# Nanobody mutations against a Gemmobacter head-tail adaptor protein

The target is a head-tail adaptor protein from Gemmobacter, or possibly one domain of it.

Target sequence: MGVIVQKIPLLDTRTAFDEPTGVTTATGGQITAWAERISGIWAGFRYLRGGEVVLAARLSGKQPAVVTVRLAPETLAIKPHWRLRNLRDGLVYEIKAIVPTADRAFLEITCEATK

Starting nanobody, numbered sequentially along the chain: QVQLQESGGGLVQAGGSLRLSCKASGITVSNYQMTWYRQAPGKERELVALIGDDDYTHTVDSVKGRFTISRDNVQNTVYLEMNNLKPEDTAVYYCNAFNRYTLPDYWGQGTQVTVSS

Structure prediction before any mutation:
């Protein structure tokens, strides 16, 4: 006889992922535009703390974080320099690196807040 | 034993409609994020629509307004209502169940949808 214990969710925050695109403005300028590629992806956030370097990044608005998502066809498409958006609080992050976990069940995304 | 059984695929002319079903056994669909994926020949599998265990829904832009995901908890079944079908919707459609509390994912065997011009 066994009892299945309901666990607290590892991934508790909905996120969206945008690919950067180039857009020529009416005046001929070039700006980065964003195309939403994925929305509604469950993610877990772990914010990096400690050290004077981390504090300086926070003061500049570049708060580092590690974001975990399920490894899936849609998350395997995510690339560095895409942005991710935390849909709970609206914060936006630039993606720096993406590494699968050893068991290949998840992706760990290193990112920095931009605003 | 967990099983996801897709049904409702077939051949349809462009502009037509189909409803896909994913009947689950061994799990309760309301405890899972249920997702429809599709894979056309020579292409990678792609997300089409999802419905979360929190009733959140999302459909991708290419099918928004044409496809609707829904869940019937009494029948333990997830549906994909597909309207105004186009030839580019031709693919094998797969049902997936994901539990954000624990692994693993579960996958169905797929159902073929073919849209003729």
């Amino acid at each position: 006889m066994g009892v299945i214990v309901q666990k607290i969710p590892l991934l508790d925050t909905r996120t969206a992922f945008d690919e950067p695109t180039g857009v020529t403005t009416a005046t001929g300028g070039q700006i980065t535009a964003w195309a939403e590629r994925i929305s509604g992806i469950w993610a877990g956030f772990r914010y990096l703390r400690g050290g004077e370097v981390v504090l300086a990044a926070r003061l500049s608005g570049k708060q580092p974080a590690v974001v975990t998502v399920r490894l899936a066809p849609e998350t395997l498409a995510i690339k560095p320099h895409w942005r991710l958006r935390n849909l709970r609080d609206g914060l936006v992050y630039e993606i720096k690196a993406i590494v699968p976990t050893a068991d290949r069940a998840f992706l760990e995304i290193t990112c920095e807040a931009t605003k | 034993q967990v099983q996801l059984q897709e049904s409702g695929g077939g051949l349809v002319q462009a502009g037509g409609s189909l409803r896909l079903s994913c009947k689950a056994s061994g799990i309760t669909v309301s405890n899972y994020q249920m997702t429809w994926y599709r894979q056309a020949p020579g292409k990678e599998r792609e997300l089409v629509a999802l419905i979360g265990d929190d009733d959140y829904t999302h459909t991708v832009d290419s099918v928004k307004g044409r496809f609707t995901i829904s869940r019937d908890n009494v029948q333990n079944t997830v549906y994909l209502e597909m309207n105004n079908l186009k030839p580019e919707d031709t693919a094998v459609y797969y049902c997936n169940a994901f539990n954000r509390y624990t692994l693993p994912d579960y996958w169905g065997q797929g159902t073929q949808v073919t849209v003729s011009s």

All structures and binding outcomes here are computed predictions, and none has been measured.

## Round 1: G52A and H58P

In the binder's CDR2, Gly52 grazes target Arg14 and His58 rests against target Ser39. Together, G52A and H58P are likely to be very detrimental to binding relative to the parent, the best design so far, which is kept.

The variant has no reliable pose. Alanine may crowd a tight spot, or proline may distort the backbone, but the pair cannot be separated.

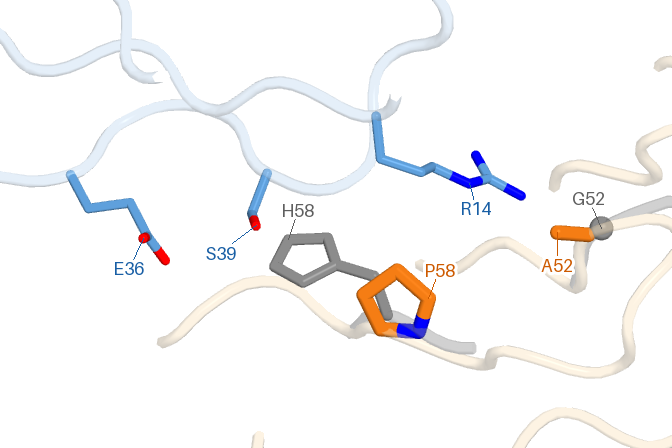
G52A and H58P on the parent's pose near target Arg14, Glu36 and Ser39, with old side chains gray, new ones orange and target residues blue. In every panel, a dashed line is a polar contact in that particular model; only those that persist from model to model count as bonds in the text.

## Round 2: F98P

Binder Phe98, in CDR3, lies against target Arg70. The F98P variant is predicted to bind far worse than the parent and is dropped.

No dependable pose emerges. Proline removes an aromatic face suited to arginine and restricts the loop's backbone, and either could be costly.

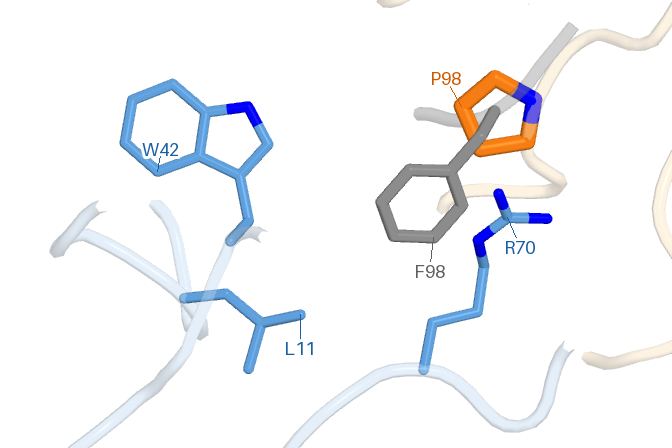
F98P on the parent's pose, with target Leu11, Trp42 and Arg70.

## Round 3: N31T and Q33D

In CDR1, binder Asn31 makes no lasting target contact, while Gln33 hydrogen-bonds to target Arg14 and Trp42. The N31T/Q33D variant's affinity is estimated to be higher than the parent's, and it becomes the new parent.

Asp33 keeps the hydrogen bond to Trp42 and forms a salt bridge with Arg14, while Thr31 stays uninvolved. Charge pairing is a plausible source of the gain, though neither mutation is tested alone.

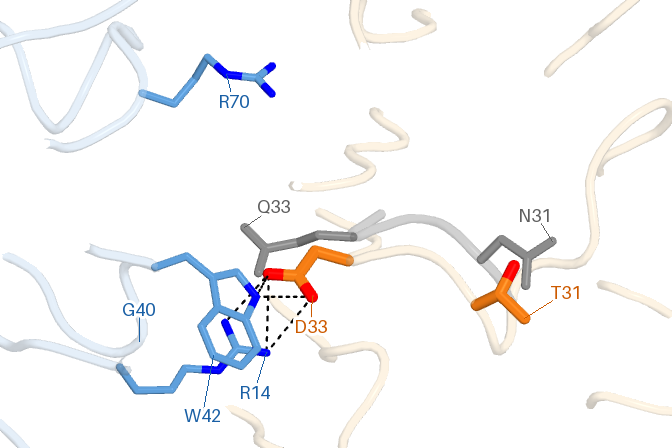
N31T and Q33D, with target Arg14, Gly40, Trp42 and Arg70.

## Round 4: G52L and R100K

Binder Gly52 sits at the edge of target Arg14. In CDR3, Arg100 hydrogen-bonds to the backbone of target Leu11 and leans on Leu11 and Trp42. In the predictions, the G52L/R100K variant seems to bind far less strongly than the parent, so neither mutation is kept.

Its placement is uncertain. Leucine may not fit where glycine does, and lysine retains the charge but lacks arginine's flat, hydrogen-bonding guanidinium group.

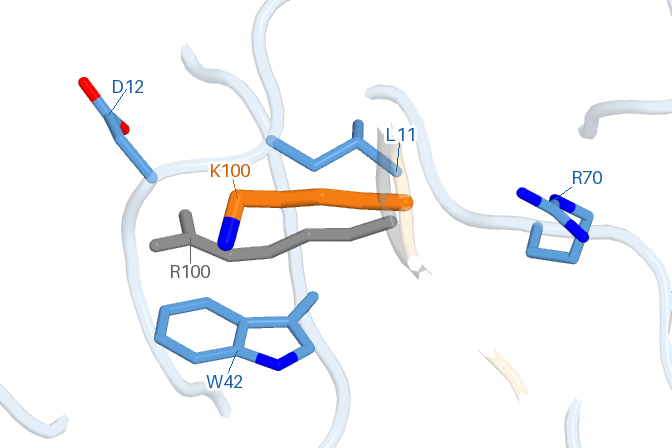
R100K on the parent's pose, with target Leu11, Asp12, Trp42 and Arg70.

## Round 5: G52D

Binder Gly52, only just touching target Arg14, now changes alone. G52D is likely to be strongly detrimental to predicted binding, and the parent stands.

Asp52 packs against Arg14 and forms a salt bridge with it, but binder Asp54 loses its own bridge to that arginine. The new acid apparently displaces an existing partner. Since alanine and leucine also appear in poor variants, this position may have little room for any side chain.

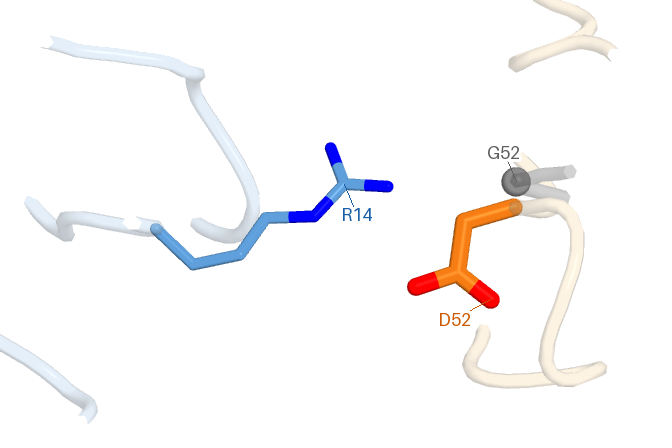
G52D beside target Arg14.

## Round 6: D33M and T102Q

Binder Asp33 pairs with target Arg14 and hydrogen-bonds to Trp42, while Thr102 in CDR3 has no persistent contact. The D33M/T102Q variant binds much worse in the model and is set aside.

Its pose is unreliable. Methionine cannot reproduce the carboxylate's polar interactions, which makes D33M the likelier cause, although T102Q may contribute.

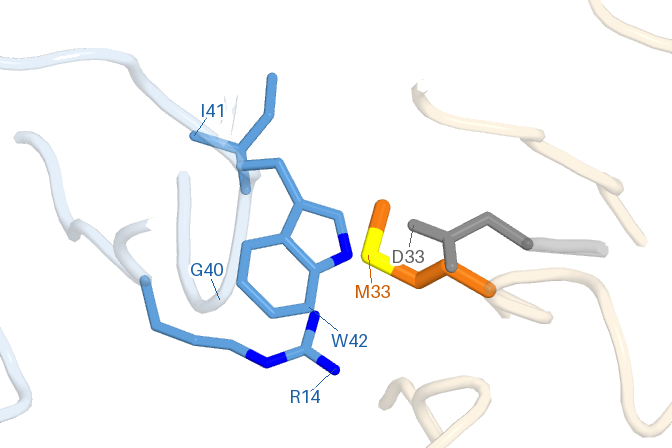
D33M, with target Arg14, Gly40, Ile41 and Trp42.

## Round 7: D33L and Y56E

Binder Asp33 engages target Arg14 and Trp42. Tyr56, in CDR2, packs against target Arg14 and Gly40 and hydrogen-bonds to Ser39. The D33L/Y56E variant's affinity is estimated to be far below that of the parent, which is retained.

The model finds no convincing pose. Leucine removes the charge at 33 and glutamate removes the ring at 56. Moving an acid elsewhere near Arg14 does not appear to compensate.

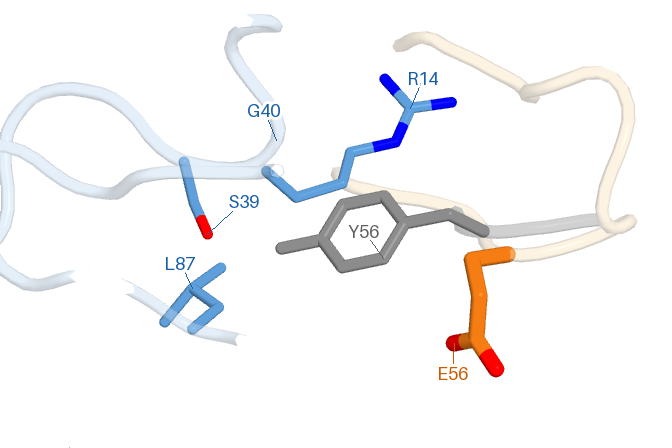
Y56E on the parent's pose, with target Arg14, Ser39, Gly40 and Leu87.

## Round 8: D53E and H58Y

In CDR2, binder Asp53 brushes target Arg14 and Trp42, and His58 contacts target Ser39. It seems from the predictions that the D53E/H58Y variant binds more strongly than the parent, and both mutations are carried forward.

Glu53 packs against Trp42. Tyr58 covers target Ile38 and Ser39 and hydrogen-bonds to the backbone of Arg37. Both side chains are longer and probably reach more of the target's strands, but their shares of the gain are unknown.

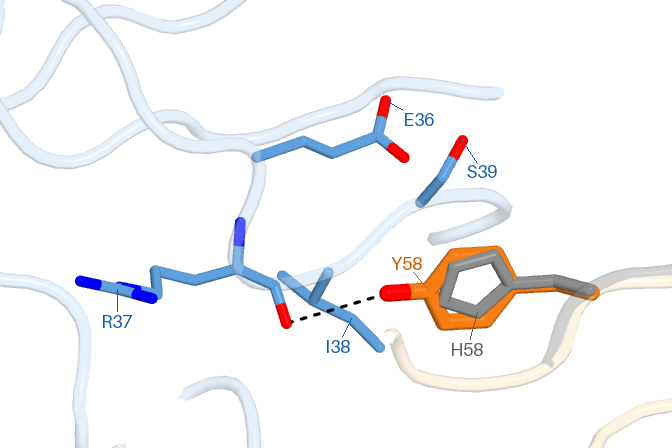
H58Y, with target Glu36, Arg37, Ile38 and Ser39.

## Round 9: R100Y

Binder Arg100 lies against target Leu11 and Trp42 and donates a hydrogen bond to the Leu11 backbone. Relative to the parent, R100Y is expected to be highly detrimental to binding, so arginine stays.

The variant cannot be placed with confidence. Tyrosine offers a flat surface, but this site probably needs arginine's combination of reach, shape and hydrogen-bond donors.

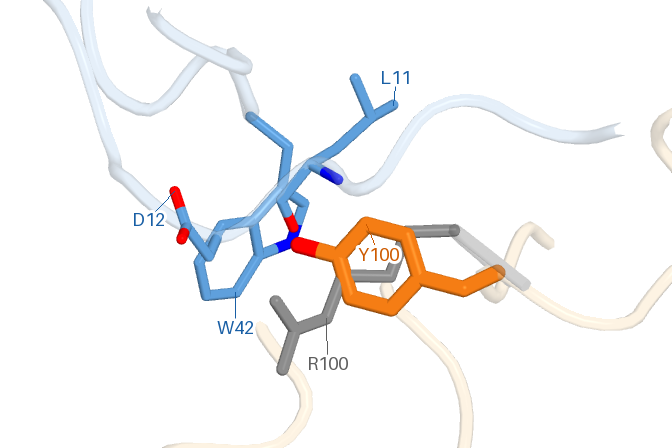
R100Y on the parent's pose, with target Leu11, Asp12 and Trp42.

## Round 10: D54E and R100K

Binder Asp54, in CDR2, forms a salt bridge with target Arg14 and touches Trp42, while Arg100 holds target Leu11 and Trp42. The D54E/R100K variant is modelled to bind far worse and is discarded.

The pose shifts. Glu54 has no stable contact, and binder Tyr56 loses its packing against target Arg14 and Leu87. Lys100 now packs against target Ile41 and Glu74, forms a salt bridge with Glu74 and makes a backbone-to-backbone hydrogen bond with Trp42. Both mutations conserve charge, which suggests that side-chain geometry matters and that the new contacts are a poor exchange.

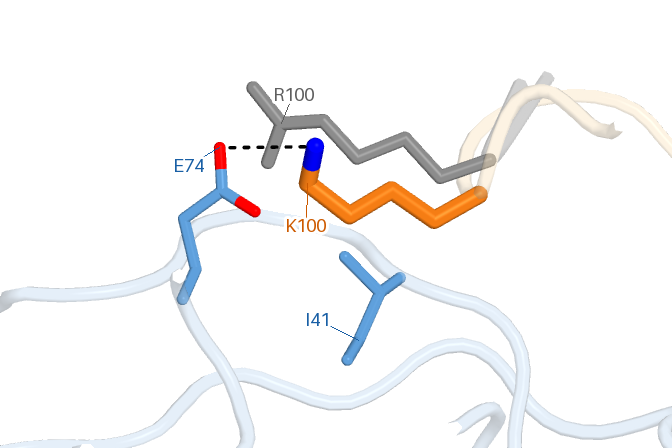
R100K with target Ile41 and Glu74, the old binder laid onto the new pose.

## Round 11: L50P

Binder Leu50, in CDR2, makes only glancing contact with target Arg14 and Gly40. The L50P variant's affinity is estimated to be much lower than the parent's, and leucine is kept.

Pro50 has no consistent target contact, and binder framework residue Tyr37 loses its packing against target Pro73 and Glu74, along with its hydrogen bond to Glu74. Proline may disturb the nanobody's sheet, spreading the damage beyond the mutated site.

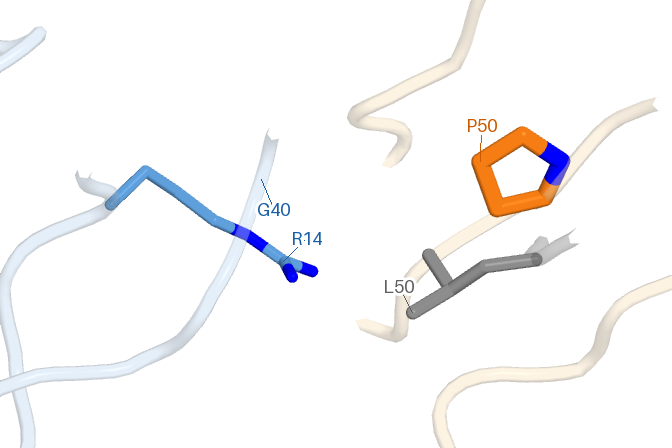
L50P, with target Arg14 and Gly40.

## Round 12: Y58K and R100K

Binder Tyr58 lies along target Ile38 and Ser39 and bonds to the Arg37 backbone, while Arg100 meets target Leu11 and Trp42. The Y58K/R100K variant appears, by prediction, to bind far less strongly, leaving the parent unchanged.

No trustworthy pose is found. Losing the ring at 58 may cost packing, but R100K also features in other poor variants, so Y58K cannot be judged alone.

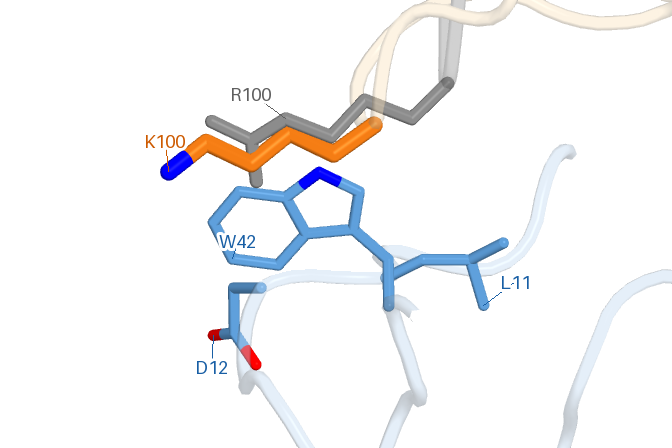
R100K, with target Leu11, Asp12 and Trp42.

## Round 13: G52S and F98W

Binder Gly52 skims target Arg14, and Phe98 packs against target Trp42 and Arg70 in this parent. Combined, G52S and F98W are likely to harm predicted binding severely, and neither is adopted.

The pose is again unresolved. Even serine may be too large at 52, and tryptophan may overfill the space that suits phenylalanine.

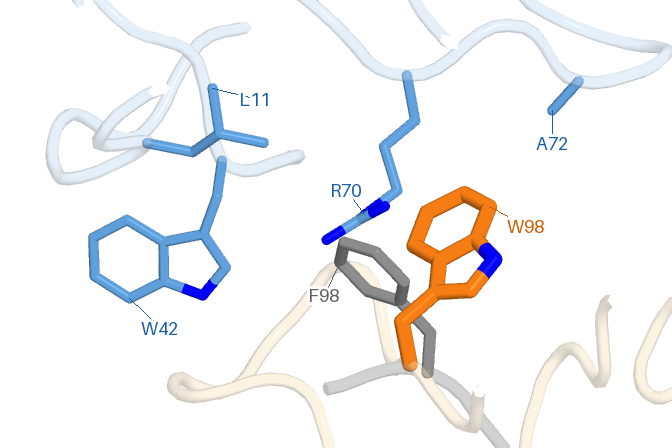
F98W, with target Leu11, Trp42, Arg70 and Ala72.

## Round 14: D54N and Y56R

Binder Asp54 pairs with target Arg14 and touches Trp42. Tyr56 contacts target Arg14, Ser39, Gly40 and Leu87, with hydrogen bonds to Ser39 and the Gly40 backbone. The D54N/Y56R variant is predicted to bind much worse, so the parent remains.

The model settles on no clear pose. Removing an acid and adding a positive charge beside Arg14 probably turns attraction into repulsion, and the tyrosine ring is lost too.

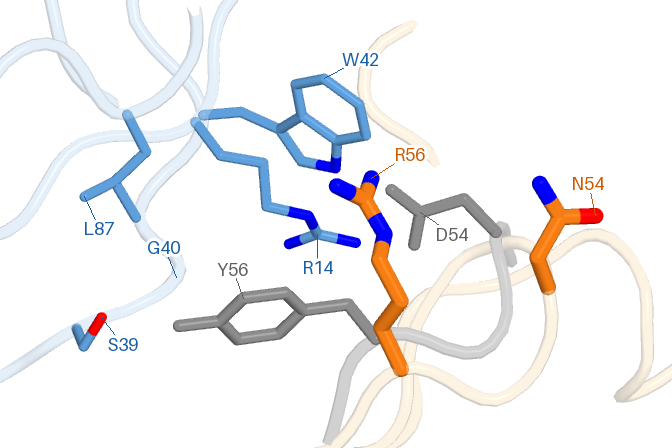
D54N and Y56R on the parent's pose, with target Arg14, Ser39, Gly40, Trp42 and Leu87.

## Round 15: E53D and R100G

Binder Glu53 rests on target Trp42, and Arg100 engages both Trp42 and Leu11. The E53D/R100G variant's affinity is estimated to be far lower than the parent's, and it is not kept.

It has no well-defined pose. Earlier parents accommodate Asp53, so removing the Arg100 side chain is the more probable cause.

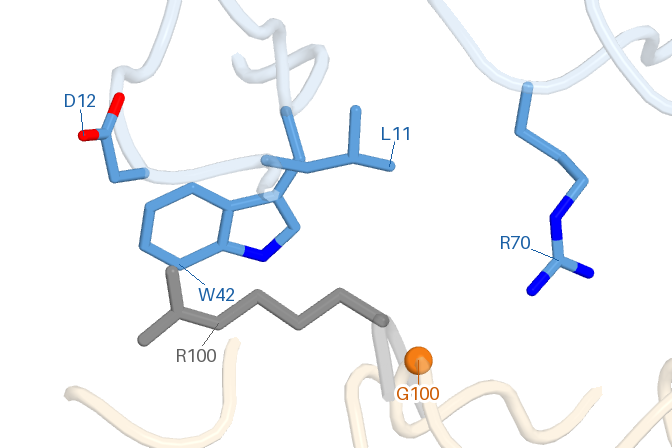
R100G on the parent's pose, with target Leu11, Asp12, Trp42 and Arg70.

## Round 16: P104G

Binder Pro104, in CDR3, has no sustained contact with the target. It seems that the P104G variant binds more strongly than the parent in the model, and it takes the parent's place.

Gly104 makes no steady contact either. Elsewhere, binder Arg45 gains packing against target Pro73, Asn96 hydrogen-bonds to target Arg70, and Phe98 reaches target Leu11. Binder Glu53 loses its contact with Trp42, as does Tyr56 with Leu87. The effect looks indirect, perhaps because a more flexible CDR3 settles better against the target.

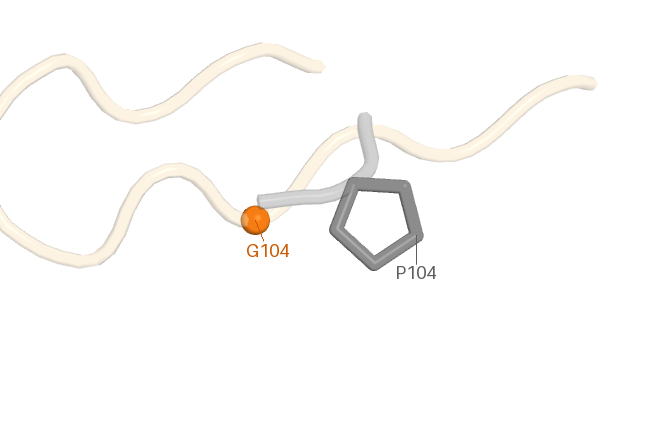
P104G, the old binder laid onto the new pose, with no target residue close enough to draw.

## The resulting design

The best design overall carries N31T, Q33D, D53E, H58Y and P104G. It is predicted to bind far better than the starting nanobody, with a confidently modelled interface.

Final sequence: QVQLQESGGGLVQAGGSLRLSCKASGITVSTYDMTWYRQAPGKERELVALIGEDDYTYTVDSVKGRFTISRDNVQNTVYLEMNNLKPEDTAVYYCNAFNRYTLGDYWGQGTQVTVSS

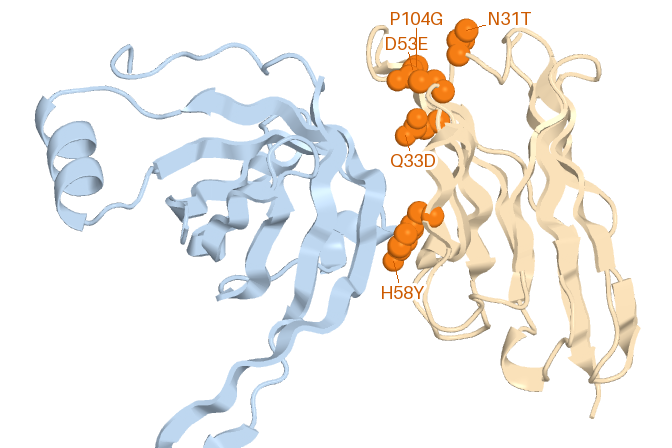
The final complex, with the target pale blue, the binder pale orange and side chains that differ from the start as orange spheres.

## What this target wants

Around target Arg14 and Trp42, the predictions favor short acids at binder positions 33 and 54, and arginine at 100 to contact Trp42 and Leu11. They favor tyrosines at 56 and 58 along the target strand from Ile38 to Gly40. At target Arg70, the preferred design offers the ring of Phe98, a hydrogen bond from Asn96 and a salt bridge from Asp105, with Gly104 probably loosening the loop.

Binder Tyr37, Arg45 and Leu47 cover the target's helical Pro73 and Glu74, and Leu103 meets target Phe106. These binder positions are never mutated, so their preferences are untested.

The predictions argue against proline at 50 or 98, another acid at 52 and tyrosine at 100. With less certainty, because the evidence comes from paired mutations, they disfavor other side chains at 52, hydrophobic residues at 33, replacements at 54 or 56, proline or lysine at 58, tryptophan at 98, and lysine or glycine at 100. A new salt bridge is no guarantee of better predicted binding when it costs existing contacts.